The target is the ubiquitin-like domain-containing protein from an unclassified Paenibacillus.

Target sequence: MQSAIITFIINSGQTETVQDLEISLGITLKQLLVLLQTAYLLPEQHQFKCEFSATGEEWNSLEDGEMLSNVIFGDGSLIRIILI

Starting nanobody, numbered sequentially along the chain: QVQLQESGGGLVQPGGSLRLSCAASGSSLSSYVAGWYRQAPGKQREPVAISFLRGSAHYAEPVKGRFTISRDNAQNKVYLQMNSLKPEDTAVYYCWLFDYETLEESWGQGTQVTVSS

The two are predicted to dock like this:
């Protein structure tokens, strides 16, 4: 099982939380969002805008169907989740 | 079909410690997110500690520094070490697994923890 430590930045408009989690890269973004909602790290009844960055300086959109292994290749990548 | 059995609950005085154990059968724990949830009377079930793959963990704020989740993949068990227990920790504690492939949750039947003088 390929995995990486990813820094999650979760922004609700009023608060921002930052947390490092080791996540399987063999899942899609949609599956990741379900996991985070099930673990109560994301609310279940929101829409999300998701972006990823290798360094935190340049951000690109991340779509529900994207396999994480296609865009994340090792520890230290970031995923930003904005509650809409 | 993963089956979960909790143990280690009981009555303890404030400041005491307990170690909860969850035995899994039917599948290996190494491919699951594992965790402990709790539910006090009249309240919603809430996460306590969640062990992500290979050593990353998330703790609820009220238990940070007091509780430690750990795994023994060889024995197919998940543990929750609970130190410095307080009356507000009184609840039924549930073992929980999340399967990355199927997106299915599995729950144990729960073990009662009561912190009272």
């Amino acid at each position: 099982m390929q995995s990486a430590i990813i820094t999650f930045i979760i922004n609700s408009g009023q608060t921002e939380t930052v947390q490092d989690l080791e996540i399987s890269l063999g899942i899609t973004l949609k599956q990741l969002l379900v996991l985070l909602q099930t673990a109560y790290l994301l609310p279940e009844q929101h829409q999300f805008k998701c972006e990823f960055s290798a360094t935190g300086e340049e951000w690109n959109s991340l779509e529900d169907g994207e396999m994480l292994s296609n865009v994340i290749f090792g520890d230290g990548s970031l995923i930003r989740i904005i509650l809409i | 079909q993963v089956q979960l059995q909790e143990s280690g609950g009981g009555l303890v005085q404030p400041g005491g410690s307990l170690r909860l154990s969850c035995a899994a059968s039917g599948s290996s724990l190494s491919s699951y997110v594992a965790g402990w949830y709790r539910q006090a009377p009249g309240k919603q079930r809430e996460p306590v500690a969640i062990s992500f793959l290979r050593g990353s963990a998330h703790y609820a704020e009220p238990v940070k520094g007091r509780f430690t989740i750990s795994r023994d993949n060889a024995q197919n068990k998940v543990y929750l070490q609970m130190n410095s227990l307080k009356p507000e920790d009184t609840a039924v504690y549930y073992c929980w697994l999340f399967d990355y492939e199927t997106l299915e949750e599995s729950w144990g039947q729960g073990t009662q923890v009561t912190v009272s003088s």

All structures and binding effects described here are computed predictions, not experimental measurements.

Round 1 tests V33A in CDR1, and the variant looks like a worse binder than the starting design in the prediction. The binder's V33 rests against L35 on a target helix. With alanine there, the complex cannot be modelled reliably, so the new contacts are unknown. Trimming valine's methyl groups plausibly removes useful hydrophobic packing, and V33 stays.

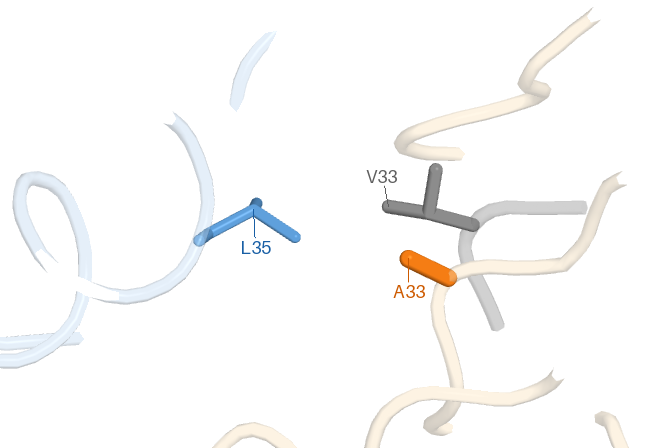
V33A beside target L35, with the old side chain in gray, the new one in orange and the target residue in blue. Dashes in these pictures mark polar contacts in a single prediction; the text goes by what most predictions agree on, which may be fewer bonds.

Round 2, L53F in CDR2: no appreciable change in predicted binding. Leucine touches target M1 and S24, and the larger phenylalanine also reaches target I23. Elsewhere, the backbone of binder Y100 gains a hydrogen bond to target Q31 and binder L103 meets target V34, while binder H58 loses its packing against target Q19. These shifts bring no net benefit, and the starting design remains the best design so far.

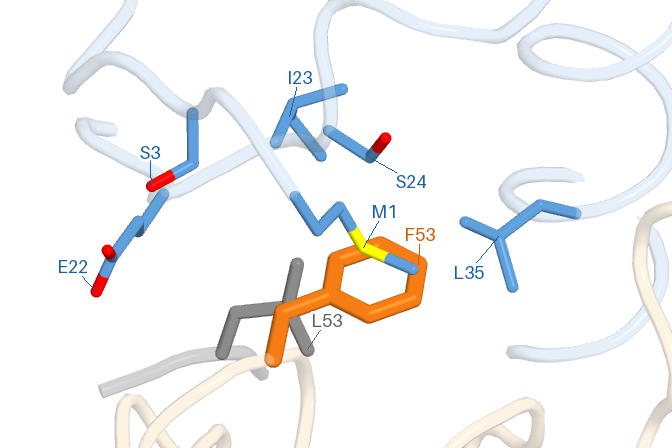
L53F with target M1, S3, E22, I23, S24 and L35.

In round 3, the predicted outcome of A57L in CDR2 is a less stable complex. The original alanine only grazes target Q19, and the leucine variant has no dependable placement on the target. The added bulk may disturb CDR2, but the contacts do not establish a cause. Alanine is retained.

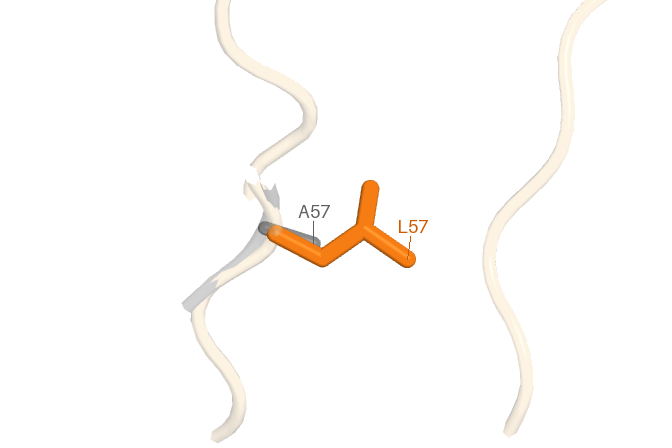
A57L, with no target residue near enough to be drawn.

Round 4 pairs F52S in CDR2 with Y100I in CDR3, and the computed binding outlook is likely negative. Binder F52 lies against a hydrophobic patch of target L21, I23, L35 and L41, while binder Y100 contacts target S24, I27 and L35. The variant yields no trustworthy bound structure. A small, polar serine would cover that patch poorly, although the effects of the two substitutions cannot be separated. Neither is kept.

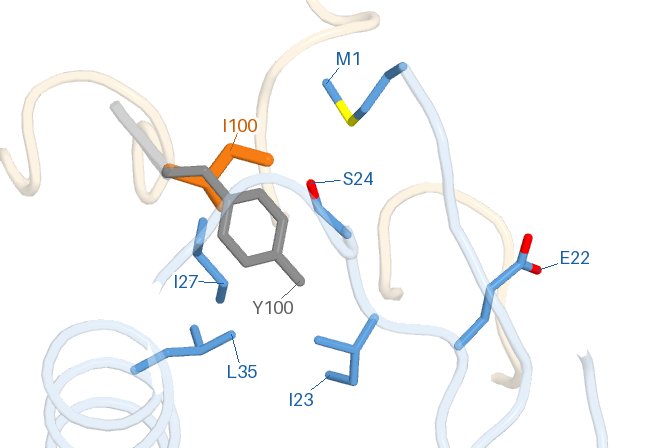
Y100I, laid onto the earlier design's pose, with target M1, E22, I23, S24, I27 and L35.

In round 5, predicted affinity following L53F and R54P in CDR2 turns out higher. F53 keeps leucine's contacts with target M1 and S24 and adds target S3 and E22. Arginine at binder position 54 leans on target E22, whereas proline makes no lasting contact. Binder F52 gains target A39, binder H58 shifts its packing from target Q19 to L21, and the binder's Y100 backbone bonds to target Q31. Binder S56 loses its hydrogen bond to the target's E22 backbone.

Because L53F alone is neutral, proline appears to matter, by itself or together with phenylalanine, perhaps by restricting the loop to a suitable shape. Both substitutions are carried forward.

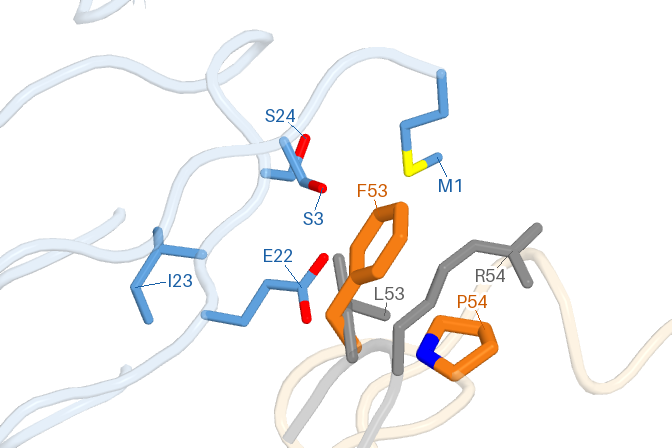
L53F and R54P with target M1, S3, E22, I23 and S24.

With S30H in CDR1 and Y100W in CDR3, the round 6 design may well bind less avidly, according to the prediction. Neither serine nor histidine at binder position 30 engages the target consistently. Tryptophan repeats what tyrosine does, touching target I27 and bonding through its backbone to target Q31. The larger ring therefore finds no new partner, but the contacts leave the decline unexplained. Both substitutions are dropped.

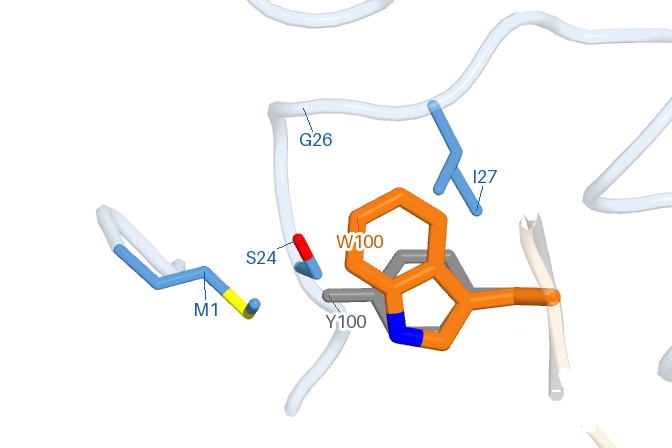
Y100W with target M1, S24, G26 and I27.

The Y100V variant of round 7 looks like a better binder than the best design so far, as modelled. Valine preserves the contact with target I27 and the backbone hydrogen bond to target Q31, and it now packs against that glutamine as well. An aromatic ring seems unnecessary here, and a compact, branched side chain may sit more comfortably beside the target helix. Y100V joins L53F and R54P.

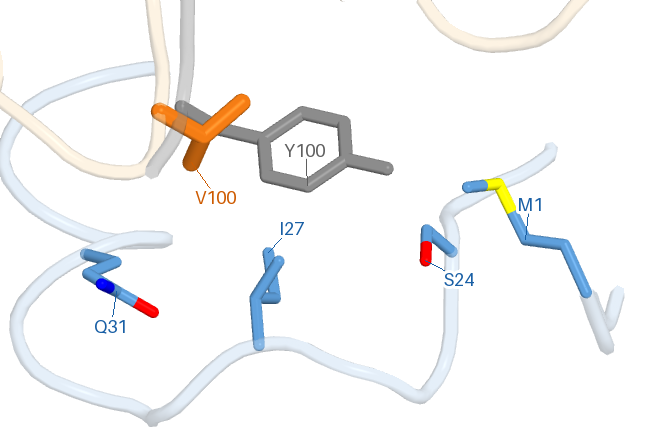
Y100V with target M1, S24, I27 and Q31.

Round 8, L103Q in CDR3: a worse predicted binder. Leucine lies across Q31 and V34 of the target helix, while glutamine keeps only the contact with V34. Binder F98 also parts from target V34, and the binder's V100 backbone loses its bond to target Q31. A polar replacement probably suits this surface less well and loosens the neighboring part of CDR3. Leucine stays.

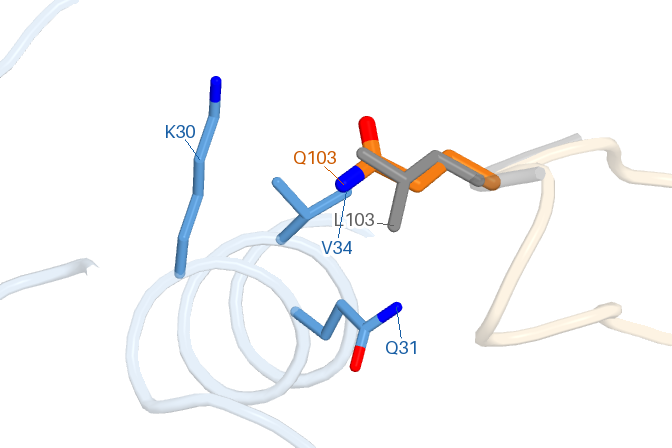
L103Q with target K30, Q31 and V34.

In round 9, the computed outcome of E101S with L103Q, both in CDR3, is a destabilized complex. Binder position 101 only brushes target Q31, whether it holds glutamate or serine. Q103 again lacks leucine's packing against target Q31, and the same losses recur at binder F98 and V100. Since L103Q alone behaves this way, it is the likely cause, and E101S does not rescue it. The pair is discarded.

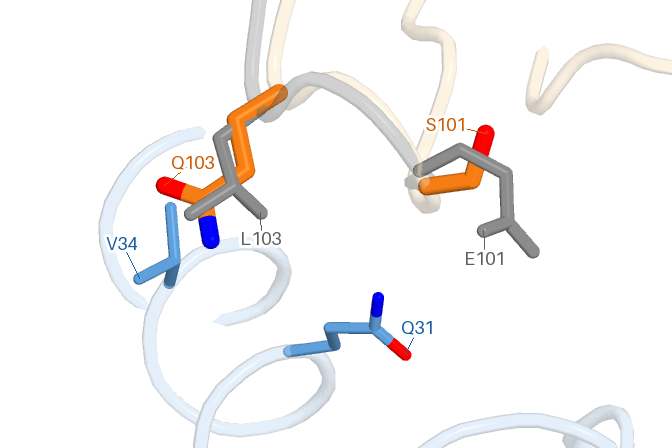
L103Q and E101S with target Q31 and V34.

Round 10 applies the reversions F53L and V100Y, and the predicted binding outlook is strongly negative. L53 touches target E22, I23 and S24 but lacks phenylalanine's reach to M1 and S3. Y100 trades packing against target Q31 for L35 while keeping the backbone bond. Target A39 loses binder F52 but gains contacts with binder Y37 and W96, including a hydrogen bond from Y37 to its backbone. The result agrees with the preference for valine in round 7, though the share due to position 53 is unresolved. F53 and V100 remain.

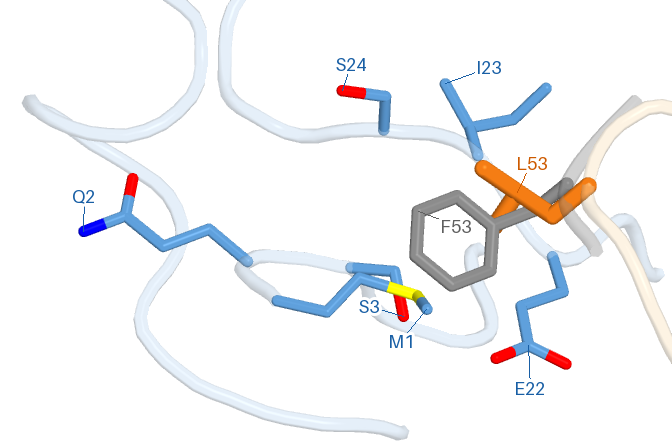
F53L with target M1, Q2, S3, E22, I23 and S24.

In round 11, modelled affinity following L103I turns out lower. Both isomers contact target Q31 and V34, so a change of partners does not account for the difference. Isoleucine branches closer to the backbone, which may fit this part of CDR3 less well. Together with L103Q, this suggests that shape matters here as well as hydrophobicity. Leucine is kept.

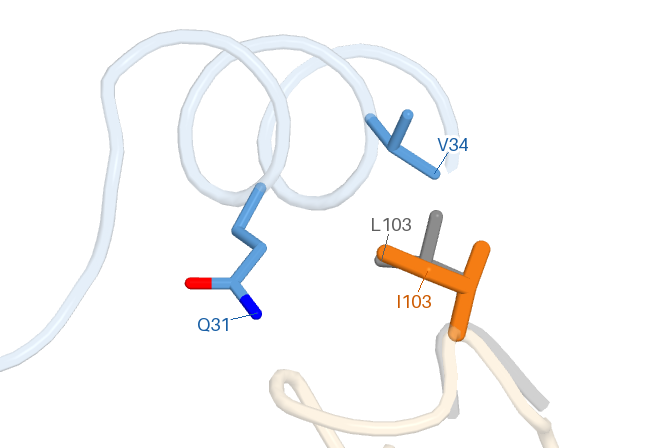
L103I with target Q31 and V34.

With H58Y in CDR2 and L103F in CDR3, the round 12 design is expected to bind far less avidly. Tyrosine retains histidine's packing against target L21 and L41, but touches target Q19 without the former hydrogen bond. F103 meets target Q31 and V34, as leucine does. The hydrogen bond from binder Y37 moves from the backbone of target T38 to that of A39, binder F52 exchanges target A39 for L36, and binder W96 gains target A39. The lost bond to target Q19 and the extra bulk beside the helix could each contribute. Neither substitution is adopted.

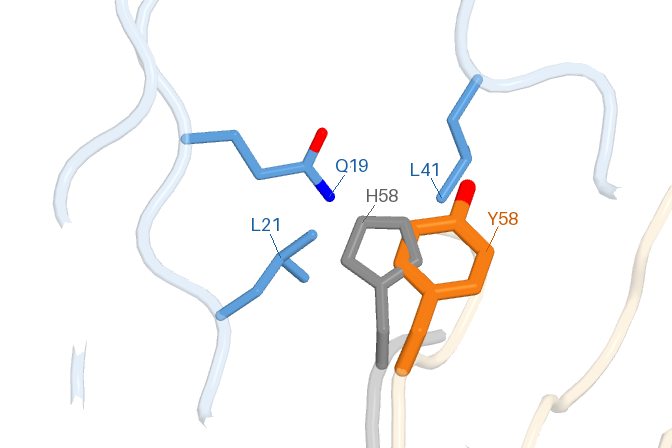
H58Y with target Q19, L21 and L41.

Round 13 combines W96N and F98Q in CDR3, and in the prediction this variant looks like a far better binder than the best design so far. Binder W96 and F98 both press on target T38. N96 hardly reaches it, while Q98 gives up target V34, keeps target L35 and T38, and adds a hydrogen bond to the threonine. Binder Y37, F52 and V100 gain packing against target A39, L36 and L35, respectively. The binder's V100 backbone bond to target Q31 disappears, as does the contact of binder E105 with target T38.

Replacing bulky rings with smaller amides may give the threonine a polar partner and let the helix settle against the binder. Neither substitution is tested alone, so the credit belongs to the pair, and both are carried forward.

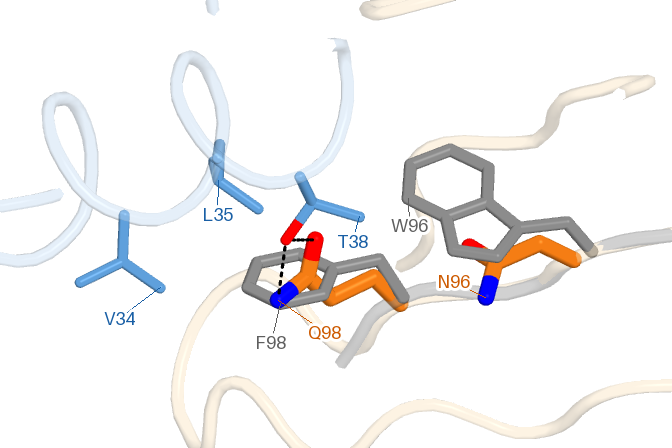
F98Q and W96N with target V34, L35 and T38.

Round 14, S31R in CDR1 with F53N in CDR2: a much worse predicted binder. Binder S31 skims target M1, and arginine finds no stable partner. F53 spreads over target M1, S3, E22 and S24, whereas asparagine makes only glancing contact with the last three. Losing the broad face of the ring is the more evident explanation, although a cost from arginine cannot be excluded. Both substitutions are set aside.

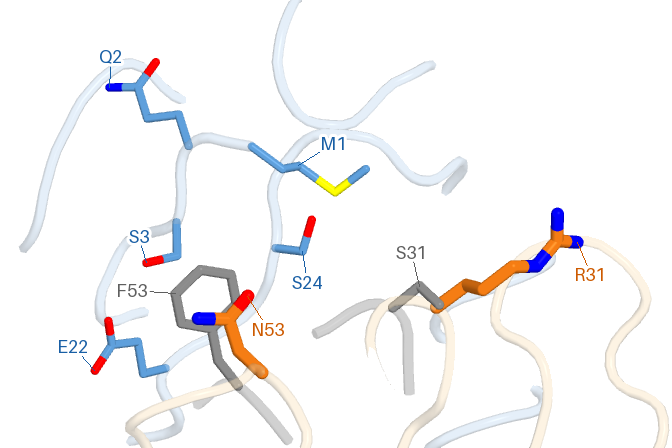
F53N and S31R with target M1, Q2, S3, E22 and S24.

In round 15, the modelled outcome of V33S in CDR1 with S56N in CDR2 is a less stable complex. S33 retains little of valine's contact with target L35. N56 still rests against target E22 and adds a backbone hydrogen bond to it. Binder H58 gains target L41, while binder Y37 loses target A39. As with V33A, poorer coverage of target L35 is a plausible cause, though the effect of S56N is not isolated. The best design so far is unchanged.

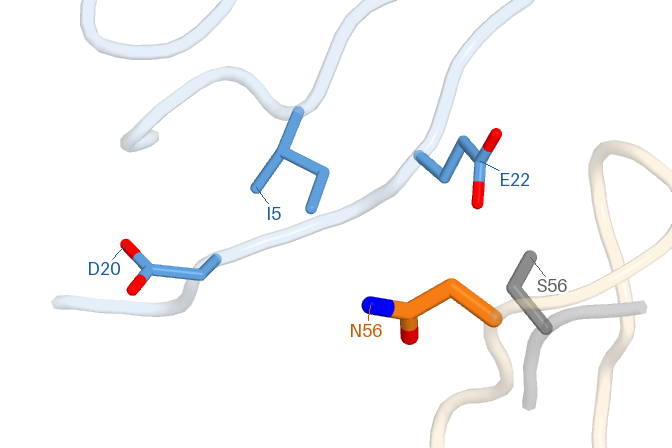
S56N with target I5, D20 and E22.

Round 16 introduces I50V in CDR2 and Q98L in CDR3, and the computed binding outlook is strongly negative. V50 touches target A39, as isoleucine does. L98 keeps the packing against target L35 and T38, but its side chain cannot form glutamine's hydrogen bond. Binder Y37, V100 and L103 lose target A39, I27 and L35, respectively, although binder H58 gains target L41 and the V100 backbone bond to target Q31 returns. The result is consistent with a useful polar contact at target T38, but the shorter side chain at binder position 50 may share the blame. Neither substitution is kept.

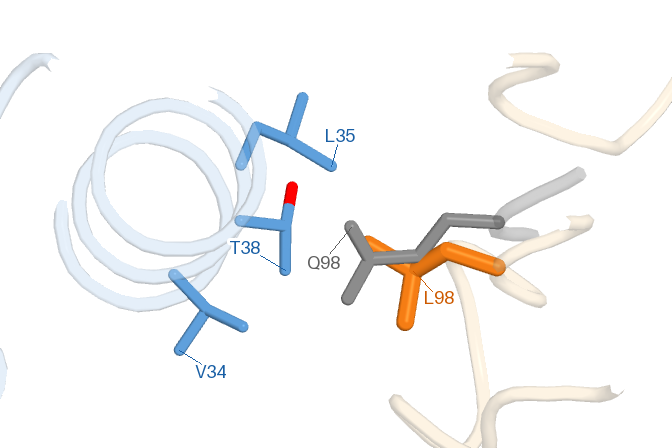
Q98L with target V34, L35 and T38.

In round 17, predicted affinity following Q98R turns out much lower. Arginine keeps glutamine's packing against target L35 and T38 and the hydrogen bond to T38, and it also reaches target V34. However, the binder's framework residue Y37 loses its packing against target A39 and Y40. A hydrogen bond from position 98 is evidently not enough, and a longer, charged side chain may be hard to accommodate against this largely nonpolar helix face. Glutamine stays.

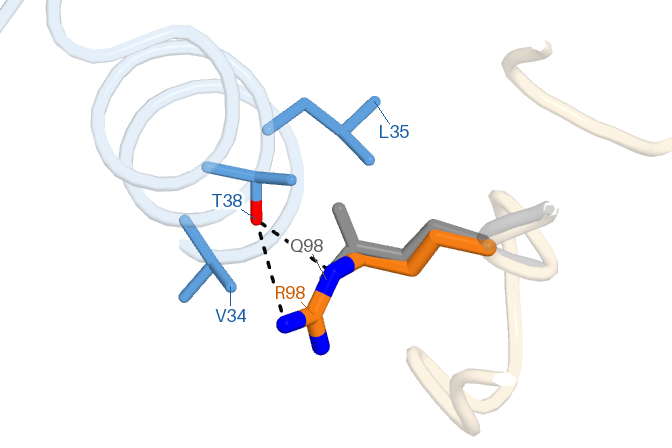
Q98R with target V34, L35 and T38.

The best design overall is that of round 13, which carries L53F, R54P, W96N, F98Q and Y100V. It is predicted to bind far better than the starting nanobody, and its interface is modelled with confidence.

Final sequence: QVQLQESGGGLVQPGGSLRLSCAASGSSLSSYVAGWYRQAPGKQREPVAISFFPGSAHYAEPVKGRFTISRDNAQNKVYLQMNSLKPEDTAVYYCNLQDVETLEESWGQGTQVTVSS

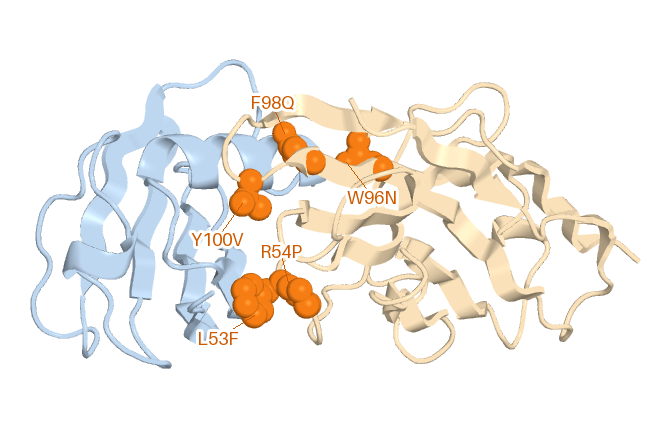
The whole final complex, with the target in pale blue, the binder in pale orange and the side chains that differ from the start as orange spheres.

The predictions favor a binder that covers the target's helix and adjacent strand with hydrophobic side chains and well-placed polar groups. At the center, aromatic binder F52 spans target L21, I23, L35, L36, A39 and L41, flanked by binder V33 on target L35 and binder I50 on target A39. Framework Y37 and P47, never varied here, meet target Y40, and Y37 bonds to the target's T38 backbone. In CDR2, the favored arrangement is a broad ring at 53 over target M1, S3, E22 and S24, paired with proline at 54, while histidine at 58 bonds to target Q19.

In CDR3, the predictions favor the amide pair N96 and Q98 beside target T38, a compact valine at 100 against target I27 and L35, and leucine at 103 along target Q31, V34 and L35. They argue against alanine at binder position 33, leucine at 57, arginine at 98, and glutamine or isoleucine at 103. With less certainty, because the evidence comes from paired substitutions, they also disfavor small polar residues at 33, 52 and 53, larger rings at 58, 100 and 103, and a nonpolar side chain at 98. Added contacts alone do not reliably improve predicted binding, and the size, shape and polarity of each side chain appear to matter more.